# Minibinder design against Protein ApaG

Target, Protein ApaG: MDVSQPRIQIQVHTKYVEEQSNPELARYIFAYIITIKNHSSESVQLLSRRWLITDANGKQISVEGDGVVGQQPFIDAGDEYTYSSGTALDTPVGVMQGQYIMHDAQGKEFVVEIEPFRLAVPNILN

Starting binder: QDTPEYRPGRDPVRVEIEGKKYIQVLAFKRKRNTNDPPIFLAWVRYDEKGEIVDIIDLKGYNFFQ

Predicted starting complex, target first:
């Protein structure tokens, strides 16, 4: 069966936020900056996000909420949407992955996978 | 009083950790007895009974999760 979905590309940049972190309390704050590129010929709308966050001890936290940064943006054909958000880890290294739930131009729901990306305090030896 | 109070939060998210369910919000915190702007934002996590089980101080930065 051939199922056509809008082509969406996800780009992620991460940053350790030292000033918000407290390693003495095992609290490491990271920003992630996400660009969502709509490579299709029609508008799409972002409705919700799902995150799975795994720390260096293997502890998993799942997070689910409407929109991103309080918004459910429409992303026009050939356009992109960039936002910044953050998360906390109990360890200086972890992995984040998830999904966006979107609507195509006809209001049909589809899922965009967000490939795992690393969150790490700089200069942590591997 | 110098005890902080939390205002109702925004951007509620459902959080699950090791099979236990929570609600987490971005909350404003300001000192009681002042009209100053909120002095910091926090992620506040509530258990199923509505009790606060974690507060992640954002130290004045506005972060959604």
């Amino acid at each position: 069966m051939d199922v056509s979905q809008p082509r969406i590309q996800i780009q992620v940049h991460t940053k350790y936020v030292e000033e918000q972190s407290n390693p003495e309390l095992a609290r490491y704050i990271f920003a992630y900056i996400i660009t969502i590129k709509n490579h299709s010929s029609e508008s799409v709308q972002l409705l919700s996000r799902r995150w799975l966050i795994t720390d260096a001890n293997g502890k998993q936290i799942s997070v689910e909420g409407d929109g991103v940064v309080g918004q459910q943006p429409f992303i026009d054909a050939g356009d992109e949407y960039t936002y910044s958000s953050g998360t906390a880890l109990d360890t200086p290294v972890g992995v984040m992955q998830g999904q966006y739930i979107m609507h195509d131009a006809q209001g049909k729901e589809f899922v965009v996978e967000i490939e795992p990306f690393r969150l790490a305090v700089p200069n942590i030896l591997n | 009083q110098d005890t902080p109070e939390y205002r109702p939060g925004r951007d509620p998210v459902r959080v699950e950790i090791e099979g236990k369910k929570y609600i987490q919000v971005l909350a404003f915190k300001r000192k009681r007895n002042t009209n100053d702007p909120p002095i910091f934002l926090a992620w506040v996590r509530y258990d199923e009974k509505g009790e606060i089980v974690d507060i992640i101080d954002l130290k004045g930065y506005n972060f959604f999760q």

All structures here are models of the target–binder complex, and every binding outcome is a prediction drawn from them, not a measurement.

## The first strand and the C-terminal loop

V13W/W43Q/Y61K/Q65W ranked lower than the starting design, which served as the first reference. Binder W43 had packed against target G86 and T87, whereas glutamine made no stable contact. Lysine at 61 gave up the tyrosine's hydrogen bond to target E19 and most of its packing. W13 reached target V63 but no longer E64, and W65 kept the glutamine's contacts. Losing two aromatic contacts may explain the decline.

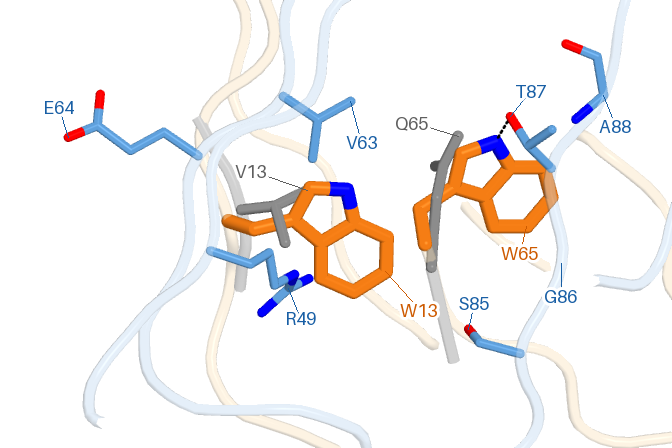
Q65W and V13W near target R49, V63, E64 and T87, with old side chains in gray, new ones in orange and target residues in blue. Throughout, dashed lines are the polar contacts of just the one model drawn; the discussion ignores those that don't recur across predictions.

I17L/E18Y/L58D/Q65N was far inferior by the score, and the binder could not be placed reliably. In the reference, binder I17 packed on target I61, the L58 backbone bonded to target Q20, and Q65 bonded to target R49 and T87. Several anchors changed at once, so none could be blamed individually.

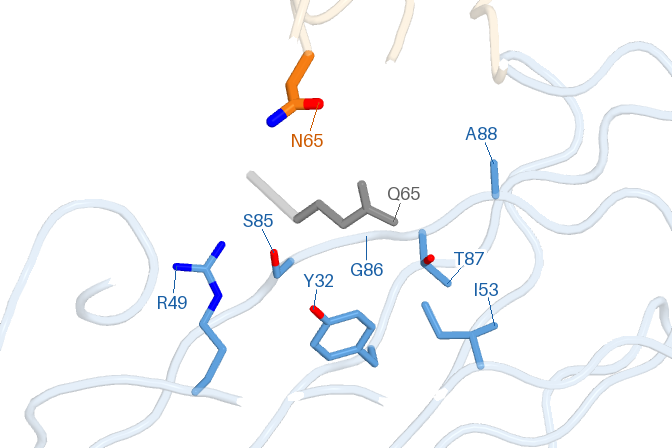
Q65N near target R49 and T87, with the variant laid onto the earlier design's pose.

K59G was computed to be favorable and became the reference. The binder's loop lysine had rested on target Q20, which glycine hardly reached. The pose shifted: binder V13 gained target G65, E18 gained target K59, and W43 traded its packing for a hydrogen bond to the target G86 backbone. Binder I56 left target R27. Glycine permits backbone angles that other residues disfavor, which may have let the loop settle differently.

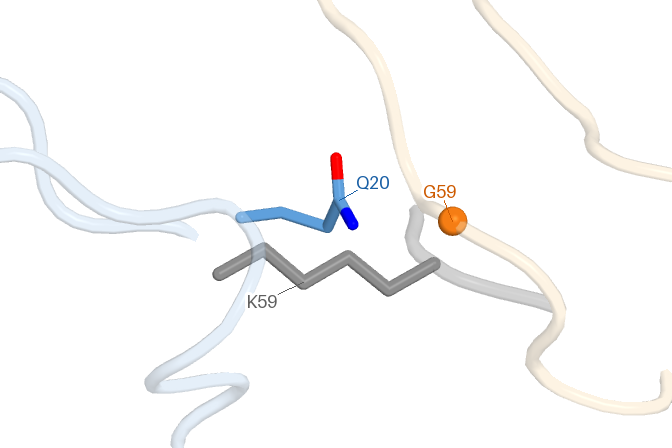
K59G beside target Q20, with the old binder laid onto the new pose.

## The third and fourth strands

A42K/W43I ranked level with the reference and was not kept. Binder position 42 had no lasting target contact as either residue. Isoleucine at 43 replaced the hydrogen bond to target G86 with packing, suggesting that the bond was dispensable.

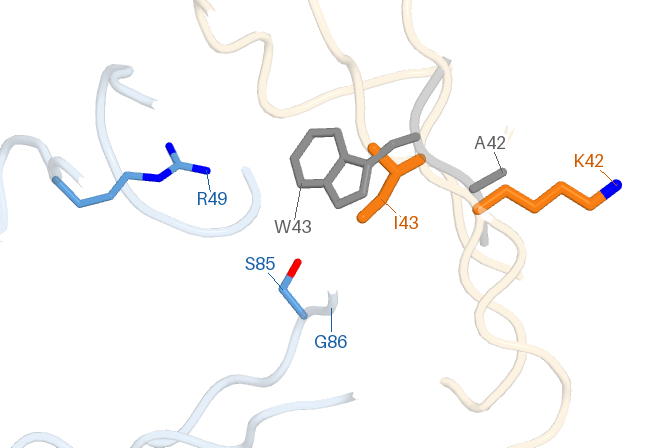
W43I and A42K with target R49, S85 and G86.

I17Q/D54T/D57H/Q65I ranked far lower and yielded no dependable pose. It put a polar amide where binder I17 had met hydrophobic target I61, and removed the charge behind D54's salt bridge to target R27. Either could have been costly. Binder D57 had also packed on target Q20, while Q65 had no stable contact in this reference.

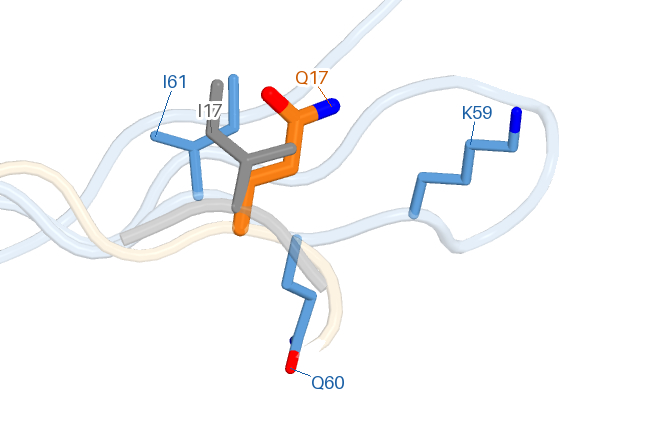
I17Q near target K59, Q60 and I61.

V15W/I56Y/L58K/F63Q was computed to be strongly unfavorable, again with an uncertain placement. Binder V15 had lain at the edge of contact with target I61–V63, where tryptophan may have been too large. The other substitutions replaced hydrophobic binder residues that had packed on the target: I56 on A88, L58 on G86, and F63 on S84 and S85.

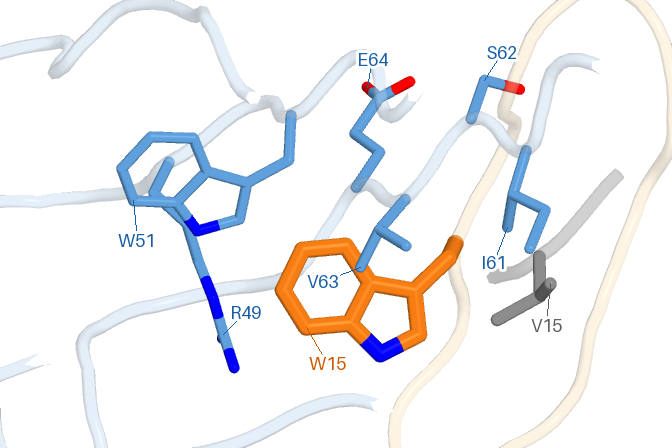
V15W near target I61, S62 and V63, with the variant laid onto the earlier design's pose.

## The paired strand edge and the flanking loops

E16N/E18D was inferior by the score. Binder position 16 kept its backbone pairing with target S62, while the shorter D18 exchanged packing on target K59 for bonds to the Q60 backbone. The pose moved, and binder V13 and L58 lost contact with target G65 and G86, respectively. The new hydrogen bonds apparently did not compensate.

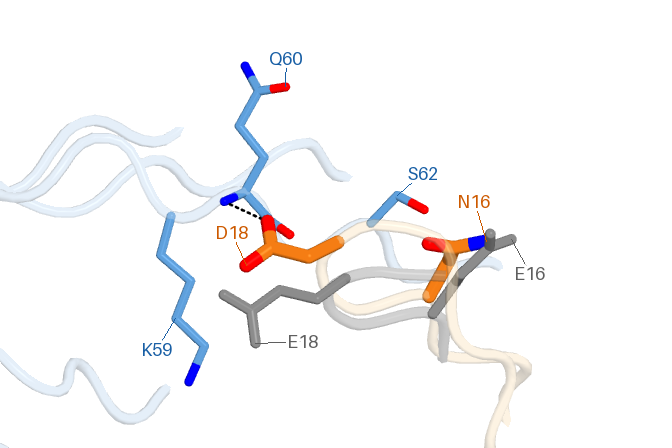
E16N and E18D beside target K59, Q60 and S62.

D11E/V13T/L58A/F63D left the ranking essentially unchanged and was set aside. Binder D11 had formed a salt bridge with target R49, but the longer glutamate lay near the like-charged target D66. T13 hydrogen-bonded to target R49 instead. Binder positions 58 and 63 lost their packing, while V15, P37 and P38 gained contacts, so gains may have offset losses.

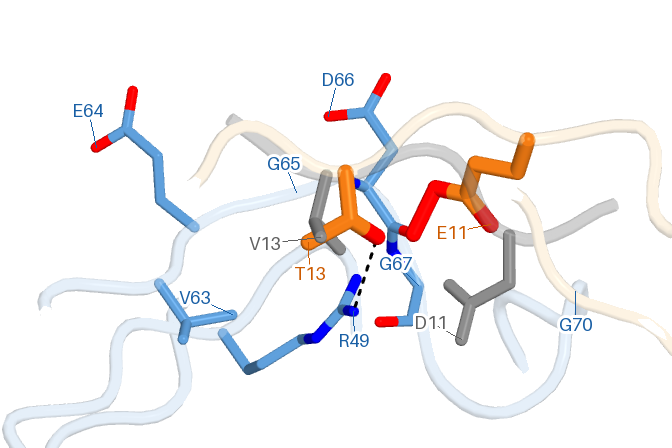
V13T and D11E near target R49, V63 and D66.

L26V/F63M ranked below the reference. Binder L26 had packed on target V69, which the shorter valine no longer held, although binder F64 picked up that contact. Methionine at 63 kept target S85 but lost S84. Reduced packing at either site was a plausible cause.

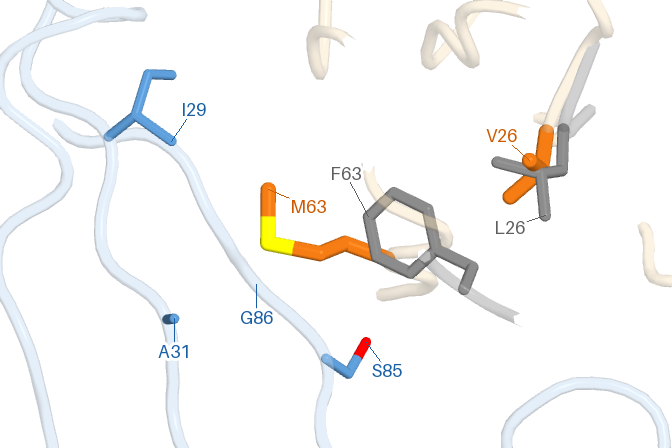
F63M and L26V with target I29, A31, S85 and G86, the old binder laid onto the new pose.

V13A alone was computed to be neutral and was not adopted. Alanine surrendered most of the valine's packing on target V63–G65, while binder V15 gained contact with target V63. A branched side chain at 13 thus appeared unnecessary.

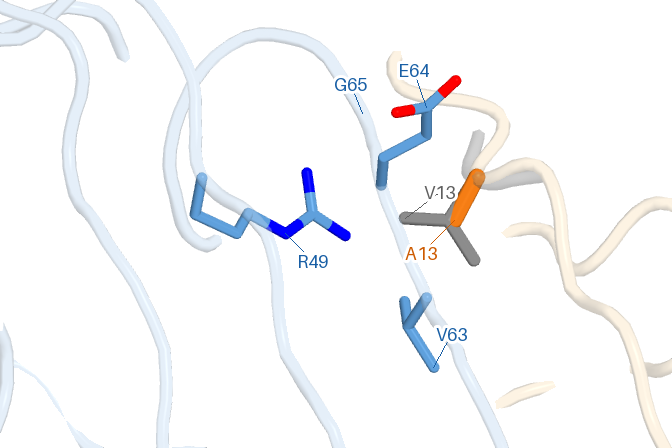
V13A beside target R49, V63, E64 and G65.

E16S/E18Q/L58N/F63L was computed to be unfavorable. Binder S16 preserved the pairing with target S62, but Q18 lost target K59 and N58 lost target G86. In the shifted pose, binder L63 packed on target S85 and G86. As with E16N/E18D, the decline accompanied lost packing at binder positions 18 and 58, though neither was isolated.

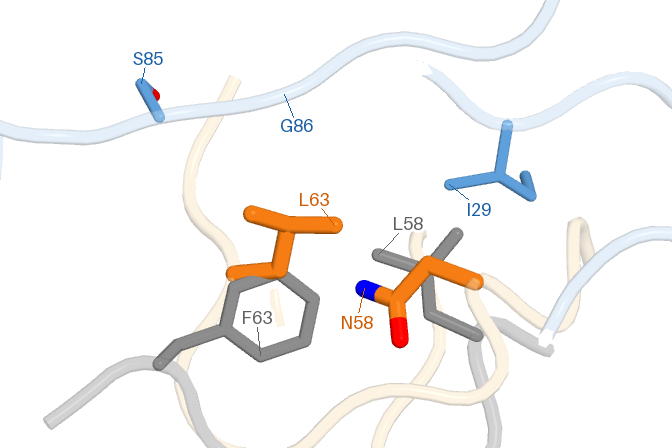
F63L and L58N near target I29, S85 and G86, with the old binder laid onto the new pose.

D11F/R14I/E16Y/Q65R ranked about the same, so the reference stood. Binder positions 11 and 14 lost their salt bridges to target R49 and E64, but F11 packed on target D66 and G70–Q72, perhaps making up the difference. Binder I14 and Y16 retained the backbone bonds to target E64 and S62, which do not require a particular side chain. Position 65 remained without a stable partner.

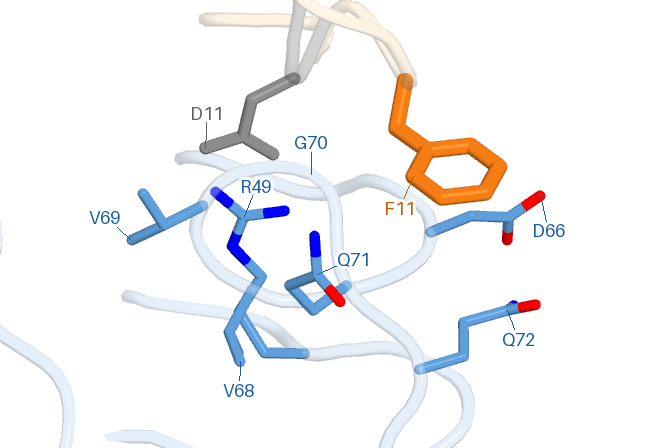
D11F among target R49, D66 and V68–Q72.

## The binder sheet, from target V69 to R27

V13A/V15N/W43I/I55E was superior by the score, and all four substitutions passed into the new reference. Each new side chain only grazed the target, and the backbone bond from binder 55 to target R27 faded. The gains lay elsewhere: binder F28 packed on target V69, and R30 bonded to that residue's backbone. The sheet may have seated better, but no single substitution could be credited, and V13A and W43I had each appeared in a neutral variant.

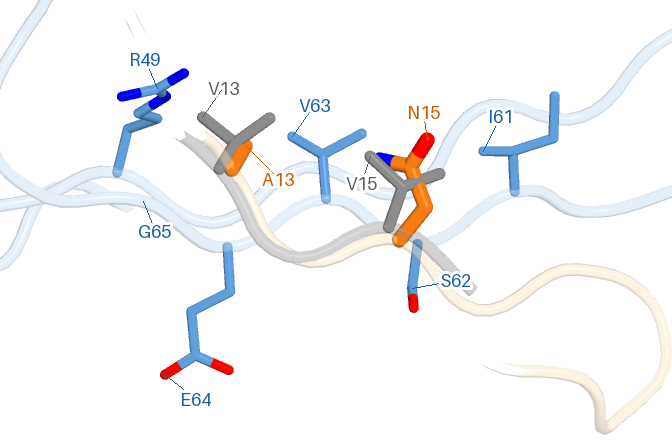
V13A and V15N facing target R49 and I61–G65.

R30Y/I56L/D57G/F63Y ranked far lower. Binder R30 had bonded to the target V69 backbone and packed on Q71, and F63 had packed on target V17, A31 and G86. Neither tyrosine held a stable contact. Binder position 56 moved from target R27 to A88, and position 57 stayed peripheral. As the pose shifted, binder F28 and F40 both left target V69, so the loss of that hydrophobic cluster probably contributed.

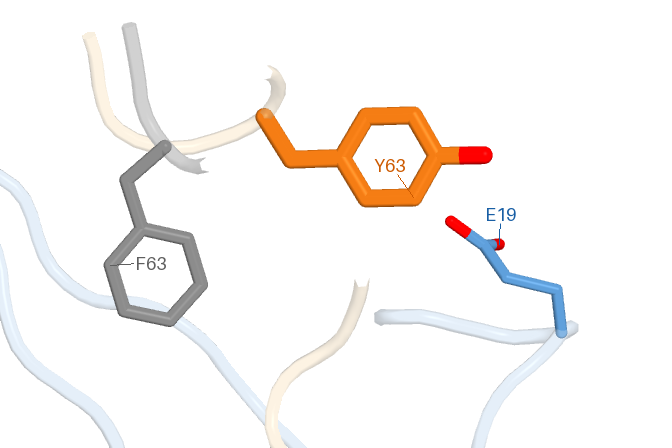
F63Y near target E19, with the old binder laid onto the new pose.

E55W was far inferior by the score and left the pose unresolved. The binder's glutamate had only brushed target R27, so direct contacts did not explain so large a drop. Since isoleucine had also supported a pose, the bulk of tryptophan was a likelier cause than the lost charge.

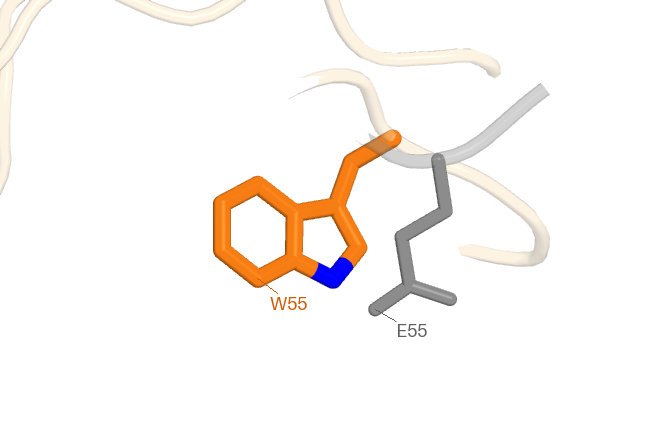
E55W laid onto the earlier design's pose, with no target residue close enough to be drawn.

L58Y ranked lower. Binder L58 had made only marginal contact with target Q20 and I29, whereas tyrosine packed on target I29 and G86 and bonded to the backbones of F30 and T87. However, binder R30 lost target Q71, and I56 moved from target R27 to A88. The ring may have gained its contacts at the expense of the surrounding fit.

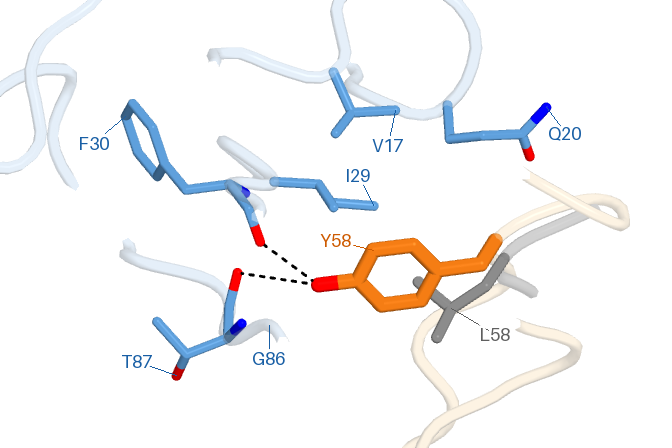
L58Y among target I29, F30, G86 and T87.

N15V/A27Y ranked higher and became the reference. Restoring valine at binder position 15 turned the asparagine's faint contact into packing on target V63, a natural hydrophobic match, and binder I17 gained target K59. Binder position 27 had no stable target contact before or after. Valine offered the more direct explanation, but an indirect contribution from tyrosine could not be excluded.

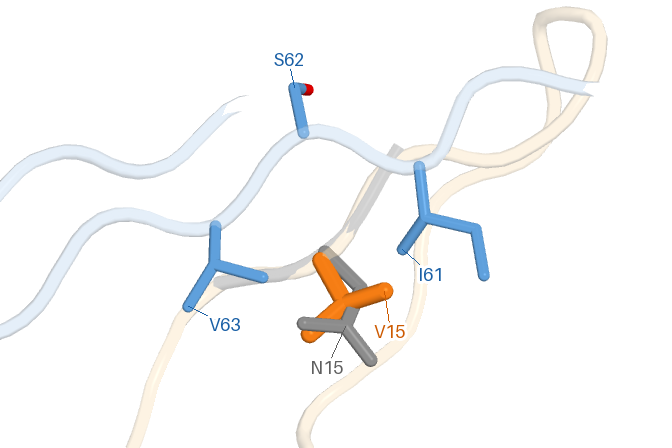
N15V beside target I61, S62 and V63.

## The interface as a whole

That last variant was the best overall. It carried V13A/A27Y/W43I/I55E/K59G relative to the starting design, ranked far above it, and had a confidently predicted interface.

Final binder: QDTPEYRPGRDPARVEIEGKKYIQVLYFKRKRNTNDPPIFLAIVRYDEKGEIVDEIDLGGYNFFQ

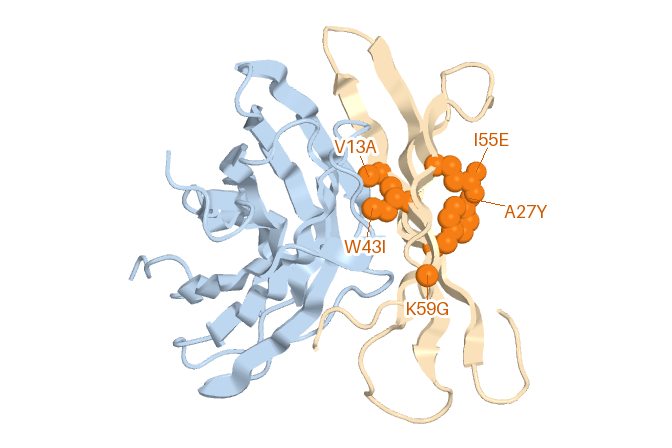
The whole final complex, with the target in pale blue, the binder in pale orange and side chains that differ from the start as orange spheres.

The predictions favor a binder strand paired with the target's edge, through backbone bonds from binder positions 14 and 16 to target E64 and S62. Those two positions tolerated other side chains, and alanine sufficed at 13. Compact hydrophobic residues at binder 15 and 17 suit target V63 and I61, with E18 resting on target K59.

Beyond that strand, the best model placed binder F28 and F40 on target V69, with R30 bonding to its backbone and packing on Q71. Binder D54 formed a salt bridge with target R27, and I56 packed on target R27 and I29. In the C-terminal loop, binder Y61 met target V17, F63 covered target A31, S85 and G86, and F64 lay on target T82–S84. The salt bridges from binder D11 and R14 to target R49 and E64 appeared replaceable, at least when F11 supplied packing.

The predictions also favor glycine over lysine at binder 59, and disfavor tryptophan at 55 and tyrosine at 58. Replacing binder I17, E18 or R30 calls for caution, although those substitutions were only tested in groups. On this target, added contacts at one residue were no guarantee of better predicted binding when the neighboring packing was disturbed.